# Fitting a nanobody to ribosomal protein bS16

A phenylalanine sits just after a proline in one loop of bS16, a protein of the bacterial small ribosomal subunit and our target. Nearby strands and helices offer tyrosines, leucines and several lysines. The binder is a nanobody of 120 residues. All structures and binding effects described here come from computation, and none has been measured.

Target sequence: MERIRLQRFGRCHQPFYAIVVANKKSKRDGKCIERLGYYNPFAAGSEKTINLNIERYQYWFEKGAQPSDKAKYLFKLAKKTLRTENESQ

Starting nanobody: DVQLVESGGGLVQAGGSLGLSCAASGTIDSDYLAGWYRQAPGKQREMVATSLPVLGPGYADSAKGRFTISRDNAKNTVYLQMNSLKPEDTAVYYCNYRKIVGYYSSEEYWGQGTQVTVSS

Modelled complex:
Amino acid sequence: MERIRLQRFGRCHQPFYAIVVANKKSKRDGKCIERLGYYNPFAAGSEKTINLNIERYQYWFEKGAQPSDKAKYLFKLAKKTLRTENESQ
Amino acid sequence: DVQLVESGGGLVQAGGSLGLSCAASGTIDSDYLAGWYRQAPGKQREMVATSLPVLGPGYADSAKGRFTISRDNAKNTVYLQMNSLKPEDTAVYYCNYRKIVGYYSSEEYWGQGTQVTVSS
């Protein structure tokens, strides 16, 4: 039984979140089945604010992985961001 | 356009407290990241606190345990409560709203700043 959730990836003064697939029984920090992407709310310059592999997220969701509310929010944000980027170009 | 107006700055003795507020005029929704930044003379602007949609607040190490960010989306206002102030907290404090609109771009607004001076 898999979960799609956030892990704090960064160790410094700025929160940086990885979006990951993890087994529910695997509660150890840093251990995950697949990293789907990241969210950096403090991104600046050439850094991406959000980078999520939409296809892999959907794959795991369709396999029954349960996303947290935070992961669902970031999925929606990533889809909006991709949509806006395509419309601007 | 959105305009941001900070208030609550002033002179305070070390150990004291100040509450800052930032009111937004215009259209701001809950998808904006709200934040407080500061800039001391001769230094670069630095993050102090942020309020992220769904994910909650974040703080610089220099602010943890002393400062609290909150937001009232109904009033389009974000607040910074600053306690146990130190002389090194002396700076111009800016509020910031931003919304991610692309991988490398965001819609961003800054206030004009409010001076906070902490005397020893």

Residues are numbered sequentially along each chain, without an antibody numbering scheme. Each trial alters the incumbent, meaning the best design so far, and is compared with it. The first incumbent is the starting nanobody, which the modelling cannot place reliably on the target.

## Trial 1: Positions 31, 98 and 104

With p.Asp31Lys in CDR1 and p.Arg98Ile and p.Tyr104Thr in CDR3, the design ranks lower. The changes reverse one charge, remove another and replace an aromatic ring with a small polar group. Neither design has a reliable pose, so contacts cannot explain the result.

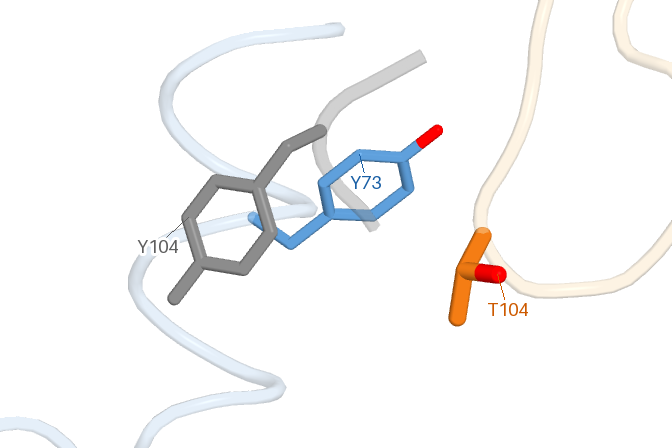
The change p.Tyr104Thr near target Tyr73, with the old binder laid onto the new pose, the old side chain gray, the new one orange and target residues blue. In every panel, a dashed line is a polar contact in that particular model; some don't hold up in repeat predictions, and the text doesn't count them.

## Trial 2: Positions 53, 98 and 103

Combining p.Pro53Lys in CDR2 with p.Arg98Ser and p.Tyr103Pro in CDR3 is computed to be unfavorable. One loop loses a proline and another gains one, which could alter both backbones. The binder's placement remains uncertain, and no single change can be blamed.

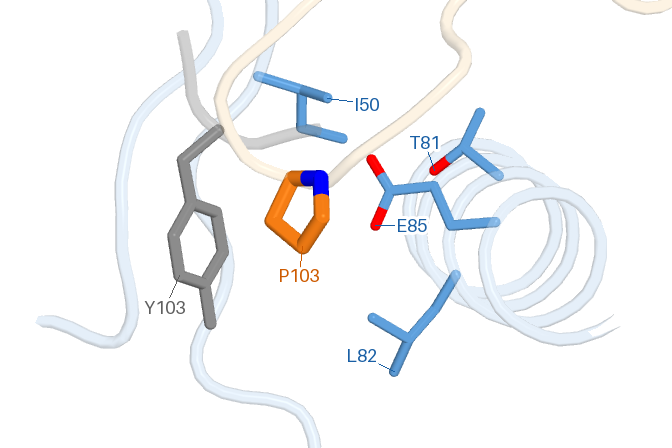
The change p.Tyr103Pro near target Ile50, Thr81, Leu82 and Glu85, with the old binder laid onto the new pose.

## Trial 3: Positions 52 and 104

The pair p.Leu52Ser in CDR2 and p.Tyr104Lys in CDR3 is expected to reduce affinity. Both trade a side chain suited to hydrophobic packing for a more water-loving one. That may be the cost, though there is no dependable pose to confirm it.

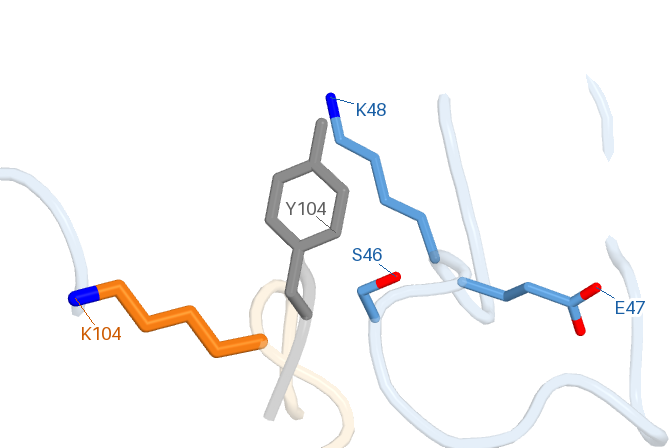
The change p.Tyr104Lys beside target Ser46, Glu47 and Lys48.

## Trial 4: Positions 50, 52 and 53

When CDR2 takes p.Thr50Ser, p.Leu52Ile and p.Pro53Arg together, computed binding goes down. The first two are conservative, while the third puts a long, charged side chain in place of a rigid ring. With the binding geometry unresolved, the cause stays open.

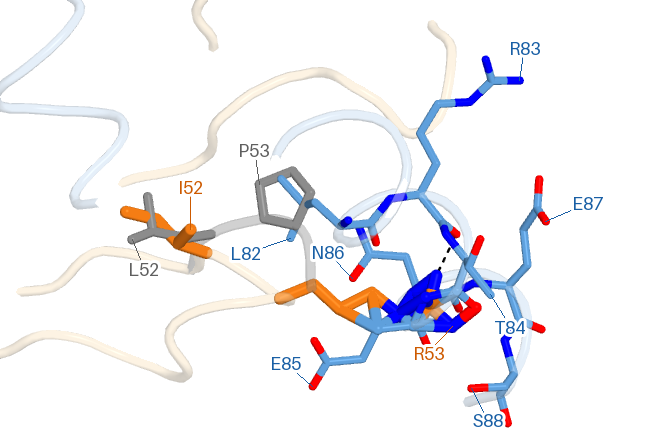
The changes p.Leu52Ile and p.Pro53Arg near the target stretch from Leu82 to Ser88, with the old binder laid onto the new pose.

## Trial 5: Position 100

On its own, p.Ile100Arg in CDR3 ranks lower than the incumbent. A compact hydrophobic side chain becomes long and positively charged. The loss belongs to this change and hints that the position prefers a nonpolar residue, but neither model gives trustworthy contacts.

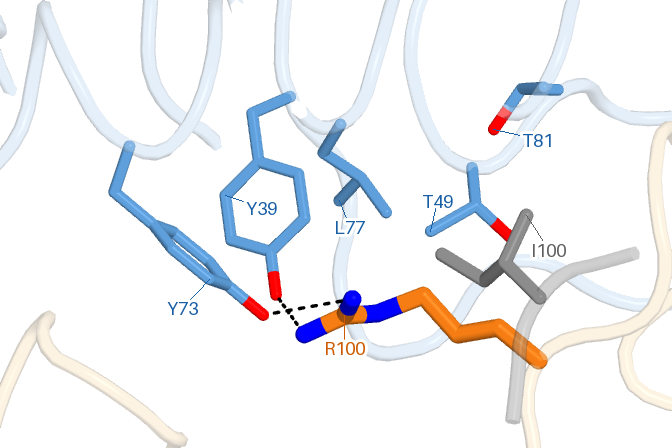
The change p.Ile100Arg among target Tyr39, Thr49, Tyr73, Leu77 and Thr81.

## Trial 6: Positions 100, 101 and 103

The CDR3 changes p.Ile100Val, p.Val101Gln and p.Tyr103Glu are computed to be unfavorable as a set. They make the loop more polar and add a negative charge. The binder still finds no convincing position, so contacts offer no explanation.

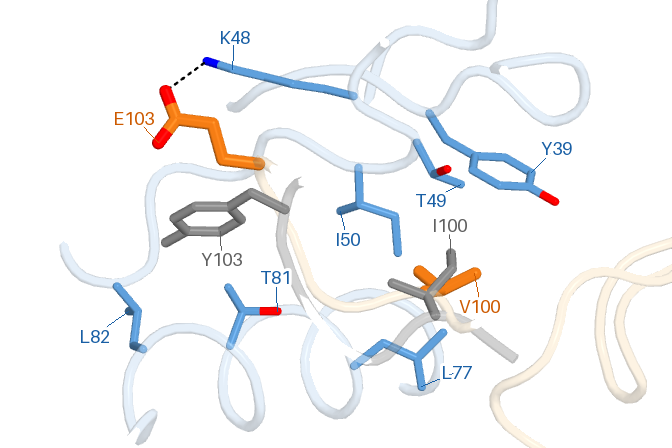
The changes p.Tyr103Glu and p.Ile100Val near target Tyr39, Lys48, Thr49, Ile50, Leu77 and Thr81.

## Trial 7: Positions 52, 55 and 101

Computed binding falls with p.Leu52Ile and p.Leu55Arg in CDR2 plus p.Val101Asn in CDR3. Two aliphatic side chains give way to charged or polar ones, again without a credible pose. Nothing has been carried forward so far, and the starting nanobody remains the incumbent.

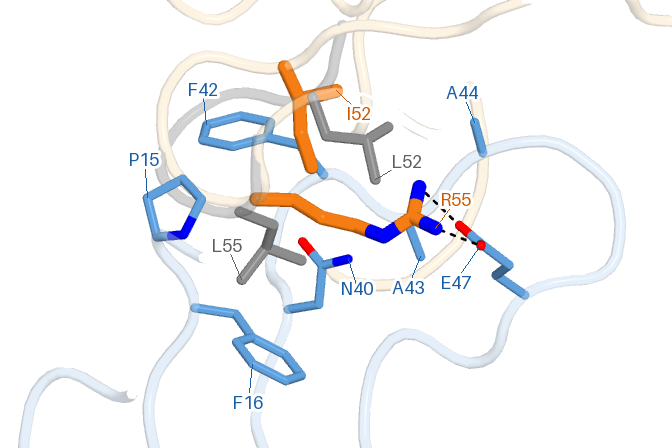
The changes p.Leu55Arg and p.Leu52Ile near target Pro15, Phe16, Asn40 and Phe42, with the old binder laid onto the new pose.

## Trial 8: Position 103

With p.Tyr103Val alone in CDR3, the modelled interface improves, and this design becomes the incumbent. The nanobody now has a credible pose. Its Val103 rests against the target's Lys48, Thr81 and Glu85, while its backbone hydrogen-bonds to target Thr49, including a main-chain pairing.

Valine is compact and favors an extended backbone, so it plausibly supports that pairing and fits where tyrosine is too large. Proline and glutamate, tried here alongside other changes, did not yield such a pose.

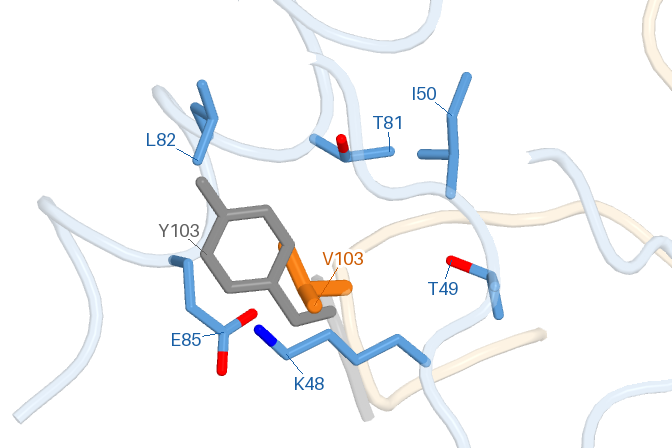
The change p.Tyr103Val among target Lys48, Thr49, Ile50, Thr81, Leu82 and Glu85.

## Trial 9: Position 98

The single CDR3 change p.Arg98Tyr is expected to reduce affinity sharply. In the incumbent, binder Arg98 lies against target Phe42 and hydrogen-bonds to the backbone of target Pro41 and Ala43. With tyrosine, the pose is no longer reliable. An aromatic partner for phenylalanine sounds attractive, but the broad, stiff ring may not fit where a flexible chain does.

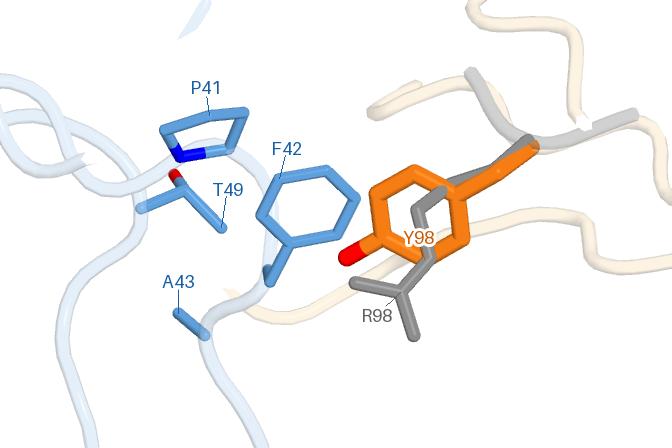
The change p.Arg98Tyr near target Pro41, Phe42, Ala43 and Thr49, with the variant laid onto the earlier design's pose.

## Trial 10: Positions 31, 100 and 104

Under p.Asp31Asn in CDR1 with p.Ile100Leu and p.Tyr104Arg in CDR3, the modelled interface deteriorates greatly. Beforehand, binder Asp31 forms a salt bridge with target Lys80, Ile100 nestles against target Tyr39, Pro41 and Thr49, and Tyr104 covers target Ser46, Glu47 and Lys48.

The variant has no dependable pose. Asparagine cannot supply the salt bridge's charge, leucine branches differently from isoleucine, and arginine brings positive charge toward a lysine. Any of these could contribute.

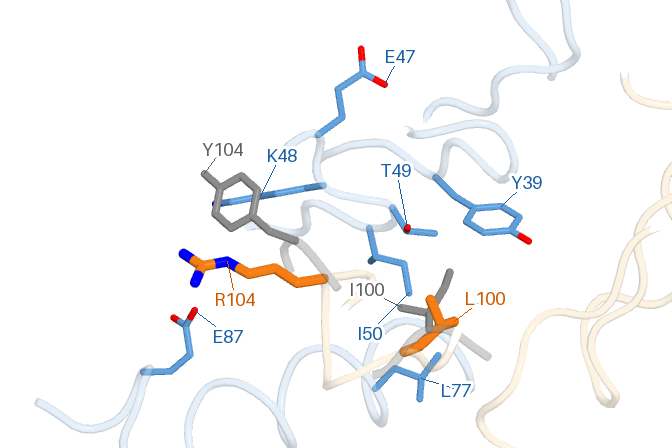
The changes p.Ile100Leu and p.Tyr104Arg near target Tyr39, Glu47, Lys48, Thr49 and Leu77.

## Trial 11: Positions 100 and 103

A design carrying p.Ile100Tyr and p.Val103Leu in CDR3 ranks far lower. The incumbent's Ile100 and Val103 both touch target Thr49, one by packing and the other through backbone hydrogen bonds, and the variant loses that well-defined arrangement. Both replacements are larger and lack branching at the beta carbon. Crowding or a shifted backbone is a reasonable guess, though the two effects cannot be separated.

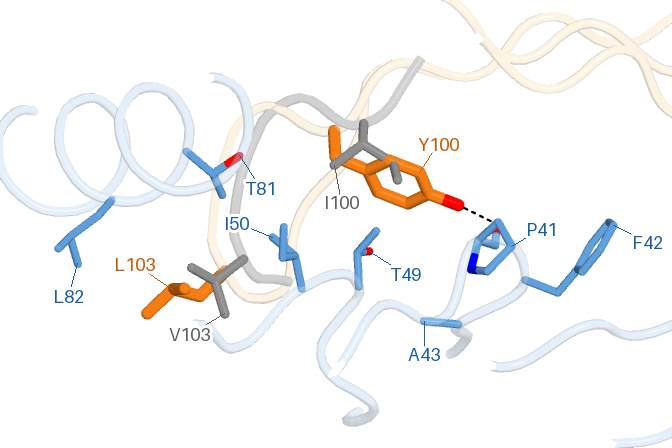
The changes p.Val103Leu and p.Ile100Tyr near target Pro41, Phe42, Thr49, Ile50 and Thr81.

## Trial 12: Position 102

Introducing p.Gly102Ser into CDR3 makes computed binding go down. Binder Gly102 hydrogen-bonds through its backbone to target Thr49, and with serine the pose becomes uncertain. Serine has the same backbone groups, so the likely difficulty is either room for a side chain or a conformation that glycine adopts more easily.

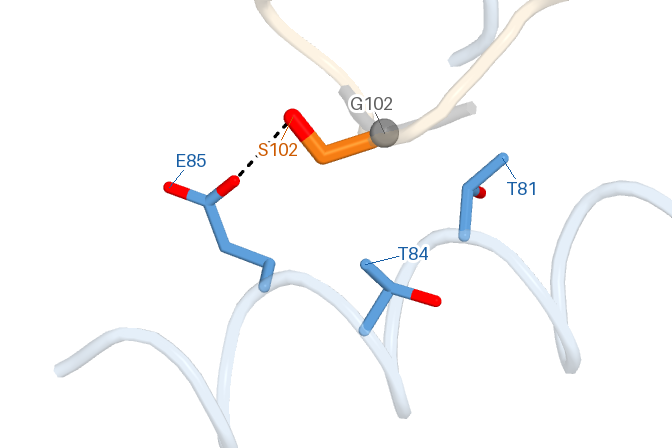
The change p.Gly102Ser near target Thr81, Thr84 and Glu85.

## Trial 13: Positions 31 and 105

Together, p.Asp31Ile in CDR1 and p.Ser105Thr in CDR3 are computed to be strongly unfavorable, and the binder can no longer be placed with confidence. The incumbent's Ser105 only grazes target Thr49, whereas its Asp31 pairs with target Lys80. Losing that salt bridge is the more obvious suspect and would fit trial 10, but position 31 is not changed alone in either case.

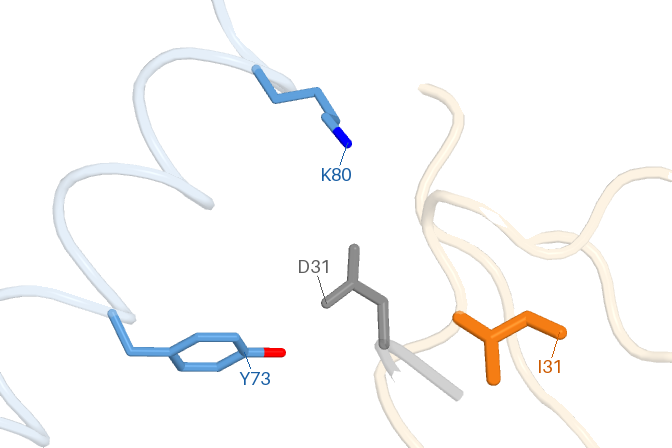
The change p.Asp31Ile near target Tyr73 and Lys80.

## Trial 14: Positions 33 and 55

The combination of p.Leu33Asn in CDR1 and p.Leu55Ile in CDR2 is expected to enhance affinity, and both changes enter the incumbent. Binder Leu33 leaned on target Pro41, while Asn33 makes a hydrogen bond to target Tyr39.

Binder Ile55 keeps leucine's contacts with target Leu6, Tyr17, Tyr39 and Lys70, and exchanges Tyr73 for Leu74. Binder Leu52 also comes to rest on target Tyr17. The gain could reflect the new polar bond, a better fit in this largely hydrophobic patch, or both.

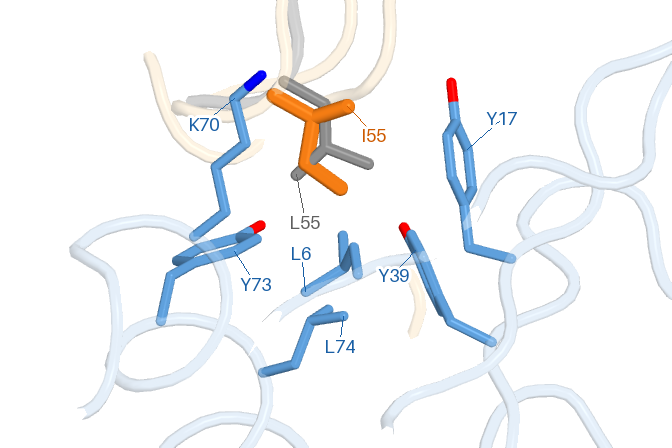
The change p.Leu55Ile among target Leu6, Tyr17, Tyr39, Lys70, Tyr73 and Leu74.

## Trial 15: Positions 50, 98 and 108

Computed binding goes up with p.Thr50Phe in CDR2 and p.Arg98Leu and p.Glu108Gln in CDR3, and all three are kept. Where binder Thr50 touched only target Phe42, Phe50 also reaches target Arg8 and Pro15. Binder Leu98 stays against Phe42 but gives up arginine's hydrogen bonds to the target backbone, now at Phe42 and Ala43. Position 108 has no stable contact before or after.

Elsewhere, binder Asn33 and Met47 close in on target Phe42, Asn33 gains a hydrogen bond to the backbone of target Pro41, and binder Tyr104 loses touch with target Glu47. Fuller enclosure of Phe42 plausibly explains the gain, though no change is isolated. Arginine's hydrogen bonds are dispensable in this setting, which suggests that tyrosine's problem in trial 9 may be its shape.

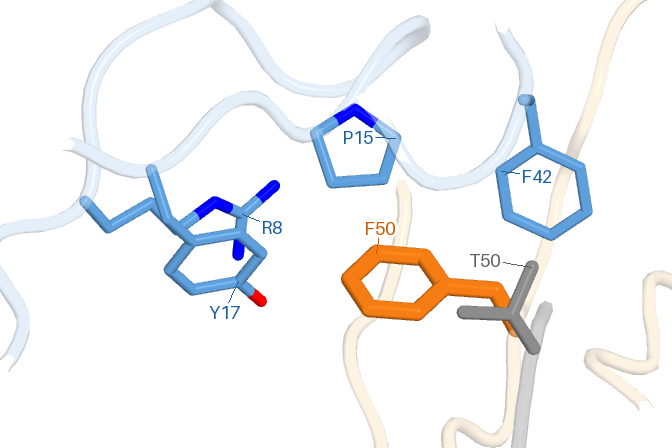
The change p.Thr50Phe among target Arg8, Pro15, Tyr17 and Phe42.

## Trial 16: Positions 33 and 54

With p.Asn33Val in CDR1 and p.Val54Phe in CDR2, the modelled interface deteriorates markedly. Binder Val33 still touches target Phe42 but cannot make asparagine's hydrogen bonds to target Tyr39 and Pro41. Binder Phe54 retains valine's contact with target Tyr73 and loses the one with Lys70.

Binder Phe50 also parts from target Arg8, and Leu98 from target Phe42, although Tyr104 regains target Glu47. Lost hydrogen bonds, extra bulk or both may have shifted the binder. Neither change is kept.

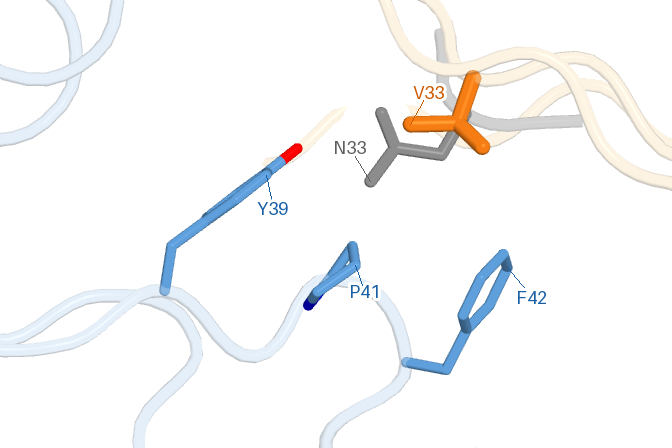
The change p.Asn33Val beside target Tyr39, Pro41 and Phe42.

## The resulting design

The best design is the incumbent from trial 15, carrying p.Leu33Asn, p.Thr50Phe, p.Leu55Ile, p.Arg98Leu, p.Tyr103Val and p.Glu108Gln. It ranks far higher than the start, and its predicted interface is moderately confident.

Final nanobody: DVQLVESGGGLVQAGGSLGLSCAASGTIDSDYNAGWYRQAPGKQREMVAFSLPVIGPGYADSAKGRFTISRDNAKNTVYLQMNSLKPEDTAVYYCNYLKIVGVYSSEQYWGQGTQVTVSS

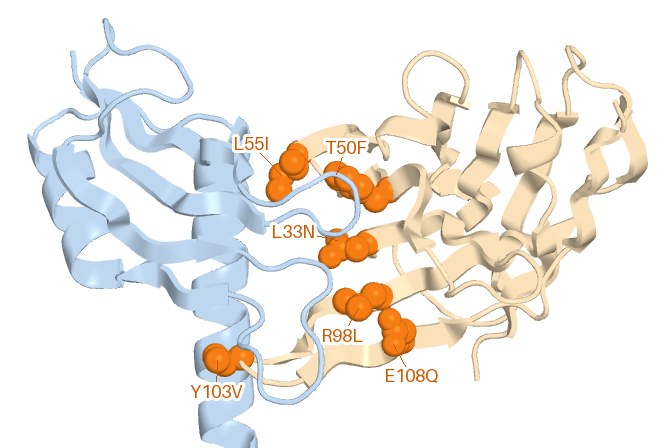
The whole final complex, with the target pale blue, the binder pale orange and side chains that differ from the start shown as orange spheres.

## What this target wants from a binder

The predictions favor surrounding target Phe42 with largely nonpolar side chains, here the binder's Met47, Phe50, Leu52 and Leu98. Beside them, binder Asn33 supplies a small amide that can bond to target Tyr39 and the Pro41 backbone. The target patch of Leu6, Tyr17, Tyr39 and Leu74 suits an aliphatic residue such as binder Ile55, with Val54 alongside on target Lys70 and Tyr73.

Along target Thr49, the models prefer a compact CDR3, with isoleucine at 100 for packing and glycine at 102 and valine at 103 for backbone hydrogen bonds. The clearest single-change evidence supports Val103 and Gly102. An acidic residue at binder position 31 complements target Lys80, which also lies near the like charge of binder Lys99.

The predictions argue against tyrosine at binder positions 98 and 103, arginine at 100 and serine at 102. More tentatively, since the evidence comes from combined changes, they discourage removing the charge at 31, losing the amide at 33, adding bulk at 54 or 100, and replacing Tyr104.